The target is a bacterial glutaredoxin: MTALHFYYREGCHLCDDMLMELDRLQAEWGFELIEIDIDRNPAIREKYQTRIPLLEDHQGRCLSEYFLDQVTLLRYLQGA

The starting antibody Fv, with heavy and light chains each numbered sequentially: VH: QVQLVESGGGVVQPGRSLRLSCAASGFTFSKDFMHWVRQAPGKGLEWVAVILPNGGRAYSVDSVKGRFTISRDNSKNTLFLQMNSLRAEDTAVYYCAKAPDYYNIYTPGGVWGQGTTVTVSS VL: QSVLTQPPSVSAAPGQKVTISCSGSSSNIGYGGVSWYQQLPGTAPKLLIYDNNKRPSGIPDRFSGSKSGTSTTLGITGLQTGDEADYYCGTRGGGRRTFVFGGGTKLTVL

Computed backbone of the complex, before any changes:
Amino acid sequence: MTALHFYYREGCHLCDDMLMELDRLQAEWGFELIEIDIDRNPAIREKYQTRIPLLEDHQGRCLSEYFLDQVTLLRYLQGA
Amino acid sequence: QVQLVESGGGVVQPGRSLRLSCAASGFTFSKDFMHWVRQAPGKGLEWVAVILPNGGRAYSVDSVKGRFTISRDNSKNTLFLQMNSLRAEDTAVYYCAKAPDYYNIYTPGGVWGQGTTVTVSS
Amino acid sequence: QSVLTQPPSVSAAPGQKVTISCSGSSSNIGYGGVSWYQQLPGTAPKLLIYDNNKRPSGIPDRFSGSKSGTSTTLGITGLQTGDEADYYCGTRGGGRRTFVFGGGTKLTVL
Repeated sequence: MTALHFYYREGCHLCDDMLMELDRLQAEWGFELIEIDIDRNPAIREKYQTRIPLLEDHQGRCLSEYFLDQVTLLRYLQGA
Repeated sequence: QVQLVESGGGVVQPGRSLRLSCAASGFTFSKDFMHWVRQAPGKGLEWVAVILPNGGRAYSVDSVKGRFTISRDNSKNTLFLQMNSLRAEDTAVYYCAKAPDYYNIYTPGGVWGQGTTVTVSS
Repeated sequence: QSVLTQPPSVSAAPGQKVTISCSGSSSNIGYGGVSWYQQLPGTAPKLLIYDNNKRPSGIPDRFSGSKSGTSTTLGITGLQTGDEADYYCGTRGGGRRTFVFGGGTKLTVL
């Protein structure tokens, strides 16, 4: 099962939109989503606060930023 | 045809537990987002919980967090609501509901069950 | 109190048009898609409208939905005595994966 990291903040509408798309795709494509609230760790907040919502692979490579890049994600899942 | 049938309601004392079940048929249960919605006597509808198709993630209204657990068994096409530490305010008809389509996954009630009644009373 | 505000009741005569309003905020109605539900006495709710203005299969086109800003409206034309029911709006809550209903509106057909 491929694990992806989703960086978000409470009250972020773009984050809510990307998450809904990811929840839909998870039912079809079979990946695990690790949700990381950037506000729970000051170092993570500092690093990511201007880049959310952000979807990364387990090695920290960007798969989507601000809006879901479904083509990139599906290629990654098919190649992984 | 799509059908949802709830069971497991009853009369219990405060502090006790009940487990509700919802038997699903007529659709691919394992691919659908499932919800519980309740309605206290003479009151409006209250959303209770949602569970993702694989059963790995579930979310609920704050008033039931820590007491209620939504779960599913995809091999038996069954949705569950485990209700612990029941209180008088949990008295309601409990409805099982599915999302209306692939794109509206957080919207309950494309299809509804008939409901099962839970009464919490001394 | 309900996050979504509906009038407690409305009434109209058979054959007339009625509208039922639902008011929220930028974090729910202003952002998310709105649904409307009909609940006849003693029965389970039924979805009339979702995603602001879409009708599920089997819902007649005399039921309609519209949204403007943080407010939404269910319209019912050609009222029938069988339309007498409670009506609820609903939308995503302010958080992720949650849902909220309005307090409900009782429609009386006189």

All structures and binding outcomes here are computed predictions, not measurements.

## Variant 1

What does heavy Tyr106→Val do to the starting design, our first reference?

It gives a far poorer predicted binder. The tyrosine, in CDR-H3, lies against target Met20 and Asp23 and hydrogen-bonds to Asp23. With valine, the antibody cannot be placed reliably, probably because this short side chain lacks both the ring's reach and its hydroxyl.

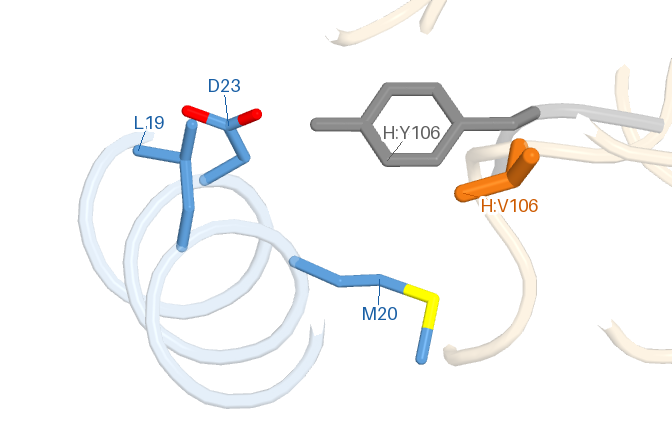
Heavy Tyr106→Val, with the old side chain gray, the new one orange, and target Leu19, Met20 and Asp23 blue. The close-ups each come from a single predicted structure, whose polar contacts are dashed; only those that persist from model to model count as bonds in the text.

## Variant 2

How does light Arg96→Phe, in CDR-L3, fare?

It brings a predicted gain and becomes the reference. Arginine touches target Tyr8, Asp16 and Leu19, hydrogen-bonds to Tyr8 and forms a salt bridge with Glu10. Phenylalanine keeps only the packing against Asp16 and Leu19. Elsewhere, light Arg92 gains a salt bridge to target Asp16, and heavy Ile105 leaves target Asp23. A nonpolar ring may suit the leucine's surroundings better than a charge that is costly to remove from water.

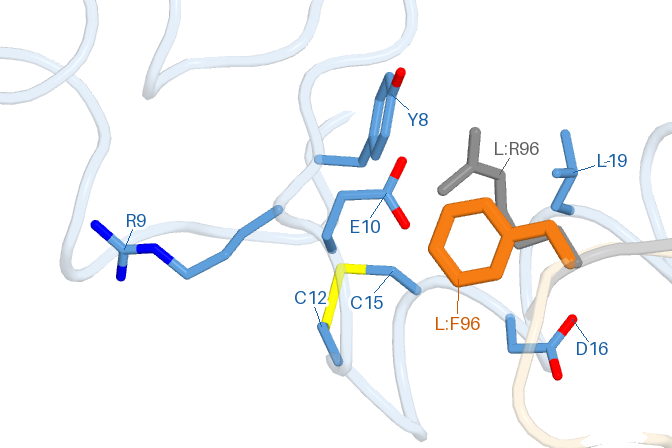
Light Arg96→Phe beside target Tyr8, Glu10, Asp16 and Leu19.

## Variant 3

What follows from adding a hydroxyl with light Phe96→Tyr?

The result is a large predicted loss. Both rings rest on target Asp16 and Leu19, although light Arg92 loses its salt bridge to that aspartate. The hydroxyl may be awkward to accommodate, but the contacts hardly explain so large an effect.

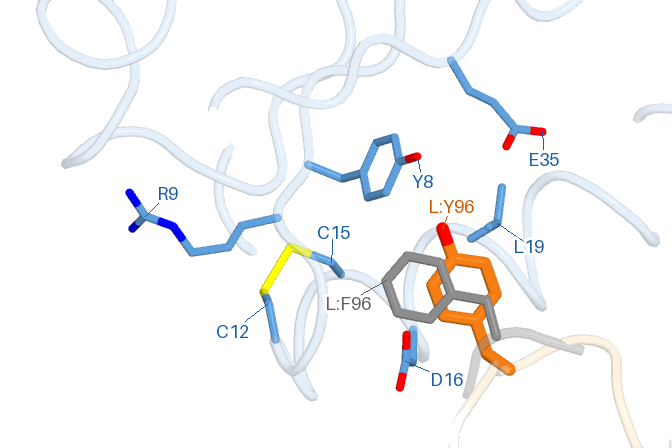
Light Phe96→Tyr near target Tyr8, Asp16, Leu19 and Glu35.

## Variant 4

What is the effect of heavy Ile105→Pro/light Phe96→Gly?

Predicted binding is about unchanged, and the reference stays. Proline covers target Met20 and Arg24 as isoleucine does. Glycine gives up the ring's packing and only grazes target Asp16. The bridge from light Arg92 to that aspartate disappears again, so its loss need not be costly. Either both replacements are tolerated or one offsets the other.

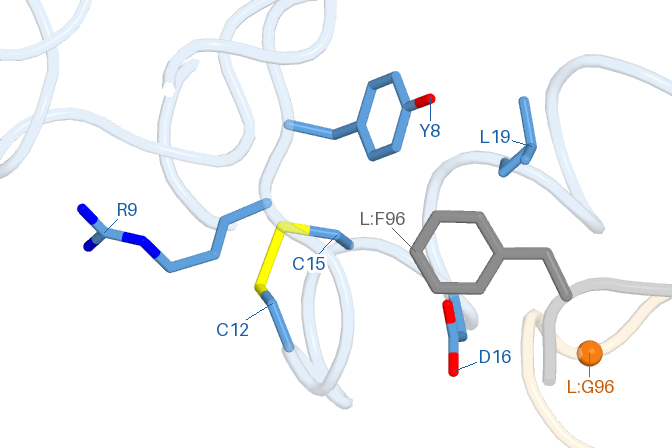
Light Phe96→Gly with target Tyr8, Cys15, Asp16 and Leu19.

## Variant 5

How does heavy Leu52→His/heavy Tyr106→His compare with the reference?

It is expected to be a much weaker binder. Heavy His52 keeps leucine's contact with target Asp23 and adds hydrogen bonds to that residue's backbone and to target Gln26. Heavy His106 still touches target Met20 and bonds to Asp23, but no longer packs against the aspartate.

Other contacts form nearby, while heavy Pro53 leaves target Ala27 and heavy Arg57 loses its hydrogen bond to the target Leu33 backbone. The new polar contacts may not repay the cost of shedding water, though neither replacement can be blamed alone.

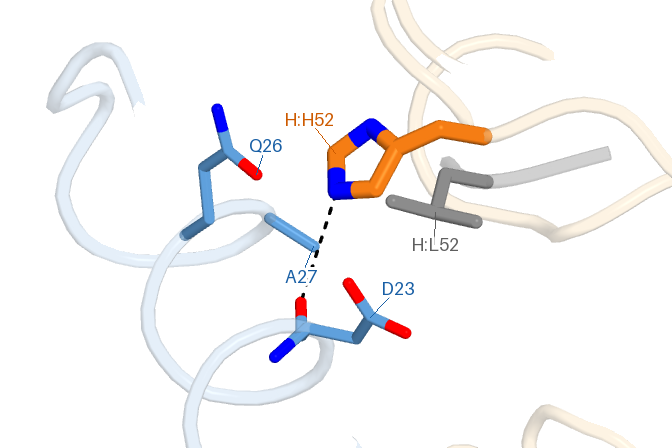
Heavy Leu52→His beside target Asp23, Gln26 and Ala27.

## Variant 6

What happens with heavy Pro53→Val?

This variant is a far poorer predicted binder. Valine touches target Ala27 just as proline does, but heavy Arg57 loses its bond to the target Leu33 backbone. Proline restricts backbone rotation, so its value may lie in shaping CDR-H2.

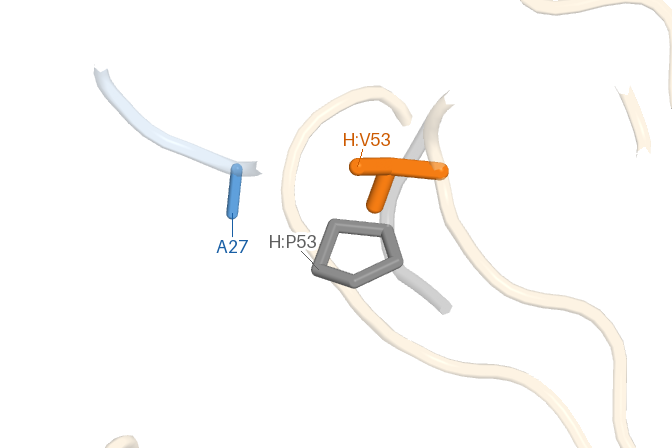
Heavy Pro53→Val next to target Ala27.

## Variant 7

Where does heavy Tyr103→Arg/light Phe96→Arg lead?

It leads to a large predicted loss. Either side chain at heavy 103 only brushes target Met20 and Arg24. Light Arg96 trades packing on target Asp16 and Leu19 for contact with Tyr8 and a salt bridge to Glu10. Heavy Tyr102 gains a backbone hydrogen bond to target Arg24, while heavy Arg57 loses its bond to target Leu33. Variant 2 suggests that removing the phenylalanine contributes.

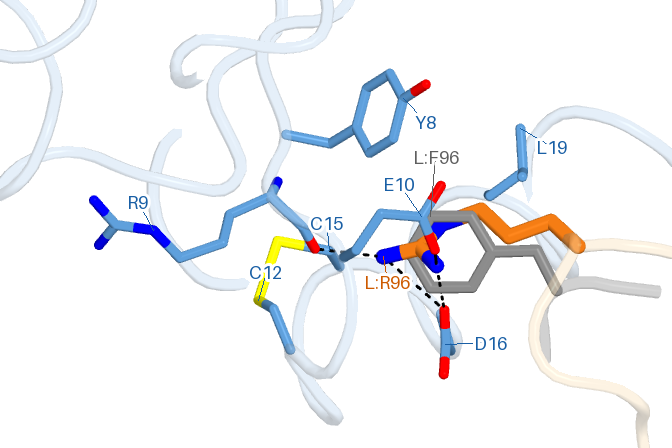
Light Phe96→Arg among target Tyr8, Glu10, Asp16 and Leu19.

## Variant 8

What comes of heavy Leu52→Phe/heavy Gly55→Arg?

The pair makes a poorer predicted binder. Phenylalanine retains leucine's contact with target Asp23, and arginine forms a salt bridge to target Glu32 where glycine has no lasting contact. The larger ring may fit less well, or an exposed bridge may be worth little, but the contacts leave the loss unexplained.

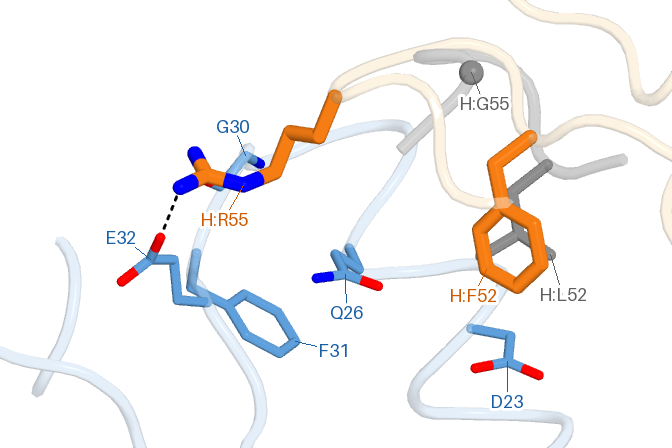
Heavy Leu52→Phe/heavy Gly55→Arg with target Asp23, Gln26 and Glu32.

## Variant 9

How does the design respond to heavy Leu52→Asn/heavy Ile105→Lys?

A much weaker binder is expected, and no dependable arrangement of the complex emerges. In the reference, the leucine rests on target Asp23 and the isoleucine on target Met20 and Arg24. Both replacements put polar groups in place of nonpolar packing, and lysine may also be repelled by that arginine. Either could be responsible.

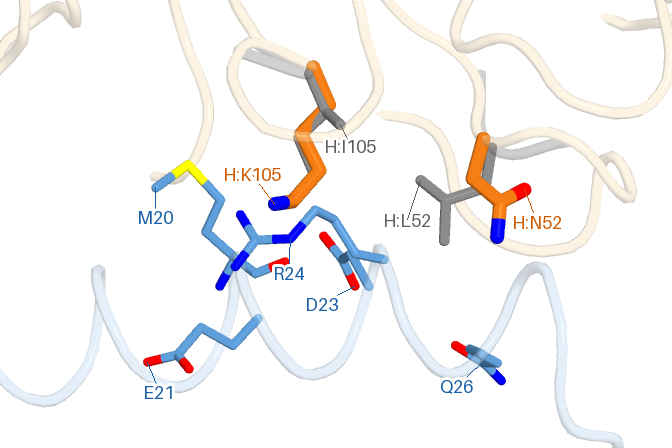
Heavy Leu52→Asn/heavy Ile105→Lys, overlaid on the reference pose, with target Met20, Asp23 and Arg24.

## Variant 10

What if one ring gains a hydroxyl and another loses one, in heavy Phe33→Tyr/heavy Tyr103→Phe?

The predicted loss is large, and the antibody's position becomes uncertain. In the reference, heavy Phe33 sits against target Asp23 and Arg24, whereas heavy Tyr103 scarcely reaches the target. That makes the added hydroxyl the likelier cause, although the pair does not isolate it.

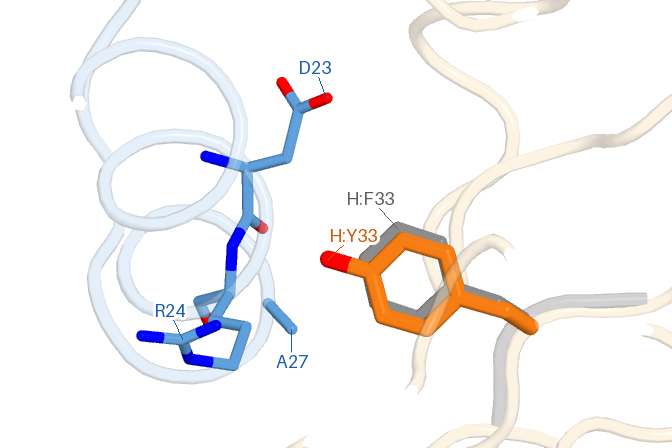
Heavy Phe33→Tyr, superimposed on the reference pose, with target Asp23, Arg24 and Ala27.

## Variant 11

What does heavy Ile105→Leu/light Phe96→Arg yield?

It yields a far poorer predicted binder, with no trustworthy bound structure. The isoleucine that meets target Met20 and Arg24 changes its branching, and the ring on target Asp16 and Leu19 gives way to a charge. Since the arginine could account for the loss, this says little about leucine.

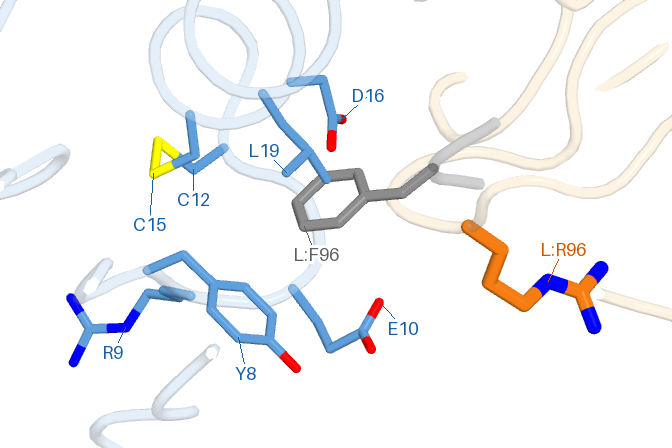
Light Phe96→Arg shown with target Tyr8, Glu10, Asp16 and Leu19.

## Variant 12

How does heavy Gly55→Arg/heavy Tyr103→Gln turn out?

It is a better predicted binder, and both replacements join the reference. Heavy 55 has no lasting target contact before or after, and glutamine skims target Met20 and Arg24 as tyrosine does. However, heavy Asn54 gains a hydrogen bond to the target Gln26 backbone, and light Tyr31 settles against target Asp16 and Asp17. The benefit seems indirect, perhaps a small shift in seating, and cannot be assigned to either replacement.

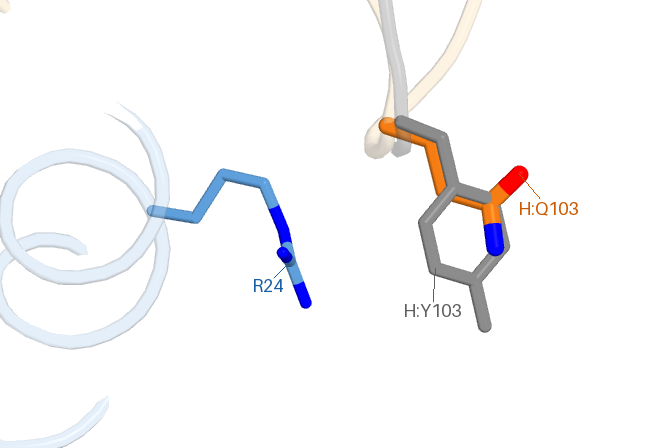
Heavy Tyr103→Gln near target Arg24.

## Variant 13

What does light Phe96→Arg do on its own in this reference?

It causes a large predicted loss. Phenylalanine here contacts target Tyr8, Asp16 and Leu19. Arginine keeps Tyr8 and Leu19, adding a hydrogen bond to the former and salt bridges to target Glu10 and Glu35. Yet target Asp16 loses its contacts with this position, light Tyr31 and light Arg92. The new charge pairs apparently cannot replace the fit around the ring.

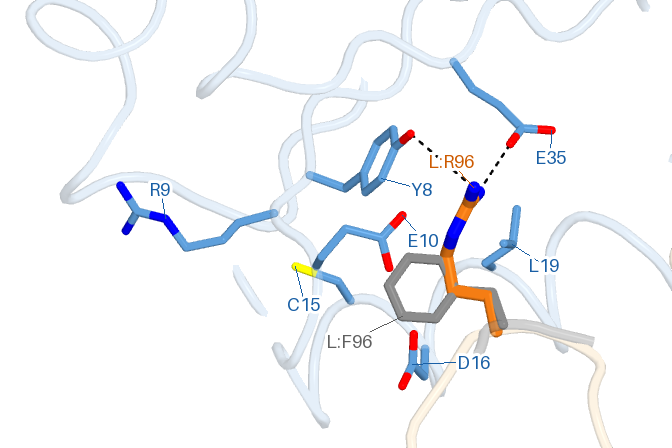
Light Phe96→Arg with target Tyr8, Glu10, Asp16, Leu19 and Glu35.

## Variant 14

What results from heavy Asn54→Gly?

This design is expected to be a far weaker binder. Asparagine's hydrogen bond to the target Gln26 backbone vanishes with nothing in its place, and light Arg92 loses a salt bridge to target Asp17. The amide may anchor CDR-H2 to the target helix, and glycine may also loosen the loop.

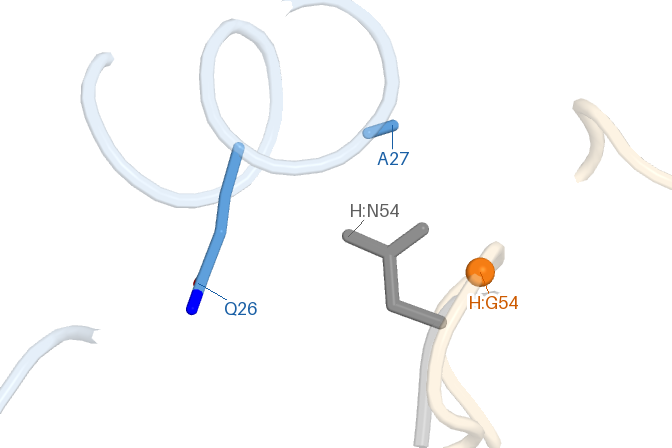
Heavy Asn54→Gly beside target Gln26 and Ala27.

## Variant 15

What changes with light Gly32→Tyr/light Gly94→Ser?

There is a predicted gain, and both replacements are kept. Neither glycine holds a target contact, nor does the serine. The tyrosine, in CDR-L1, lies against target His13 and Asp16 and hydrogen-bonds to Asp16. Light Tyr31 gives up its packing on that aspartate and its bond to the target His13 backbone, and light Arg92 loses its bridge to target Asp17. The new ring plausibly outweighs these losses, though serine may contribute.

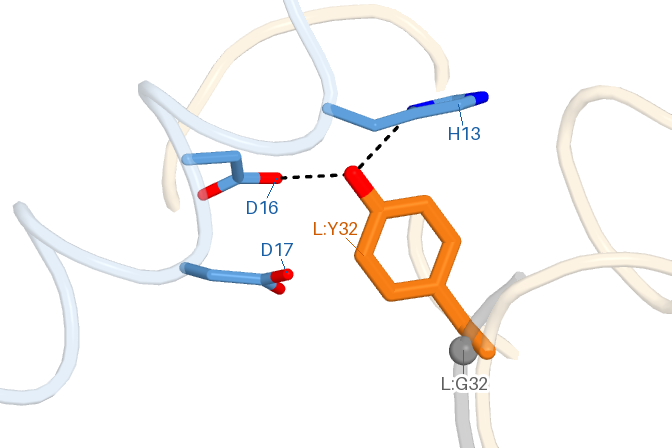
Light Gly32→Tyr with target His13, Asp16 and Asp17.

## What the predictions favor

Variant 15 is the best design overall and a far better predicted binder than the start. It carries heavy Gly55→Arg/heavy Tyr103→Gln/light Gly32→Tyr/light Gly94→Ser/light Arg96→Phe.

Its sequence: VH: QVQLVESGGGVVQPGRSLRLSCAASGFTFSKDFMHWVRQAPGKGLEWVAVILPNRGRAYSVDSVKGRFTISRDNSKNTLFLQMNSLRAEDTAVYYCAKAPDYQNIYTPGGVWGQGTTVTVSS VL: QSVLTQPPSVSAAPGQKVTISCSGSSSNIGYYGVSWYQQLPGTAPKLLIYDNNKRPSGIPDRFSGSKSGTSTTLGITGLQTGDEADYYCGTRGSGFRTFVFGGGTKLTVL

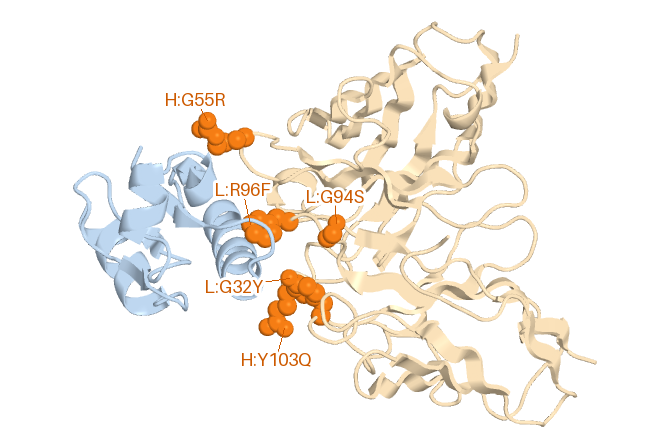
The final complex, with the target pale blue, the binder pale orange and side chains that differ from the start as orange spheres.

The predictions favor a binder that covers the target's helical stretch from His13 to Ala27 with rings and nonpolar side chains while giving its acids polar partners. The clearest preference is for phenylalanine at light 96, against target Tyr8, Cys15, Asp16 and Leu19. Light Tyr31 and Tyr32 both meet target His13 and hydrogen-bond to Asp17 and Asp16, respectively. Arginines, never replaced at these positions, supply the salt bridges: light Arg92 to target Asp16, light Arg97 to target Asp23 and Glu35, and heavy Arg57 to target Glu35.

On the heavy chain, single replacements support keeping Tyr106 for target Met20 and Asp23, Pro53 by target Ala27, and Asn54 for the target Gln26 backbone. Paired replacements point less firmly to heavy Phe33, heavy Leu52 and a nonpolar residue such as isoleucine or proline at heavy 105.

The predictions disfavor arginine or tyrosine at light 96 and, more tentatively, polar groups at heavy 33, 52 and 105. They also argue against giving up close packing merely to add a salt bridge or hydrogen bond.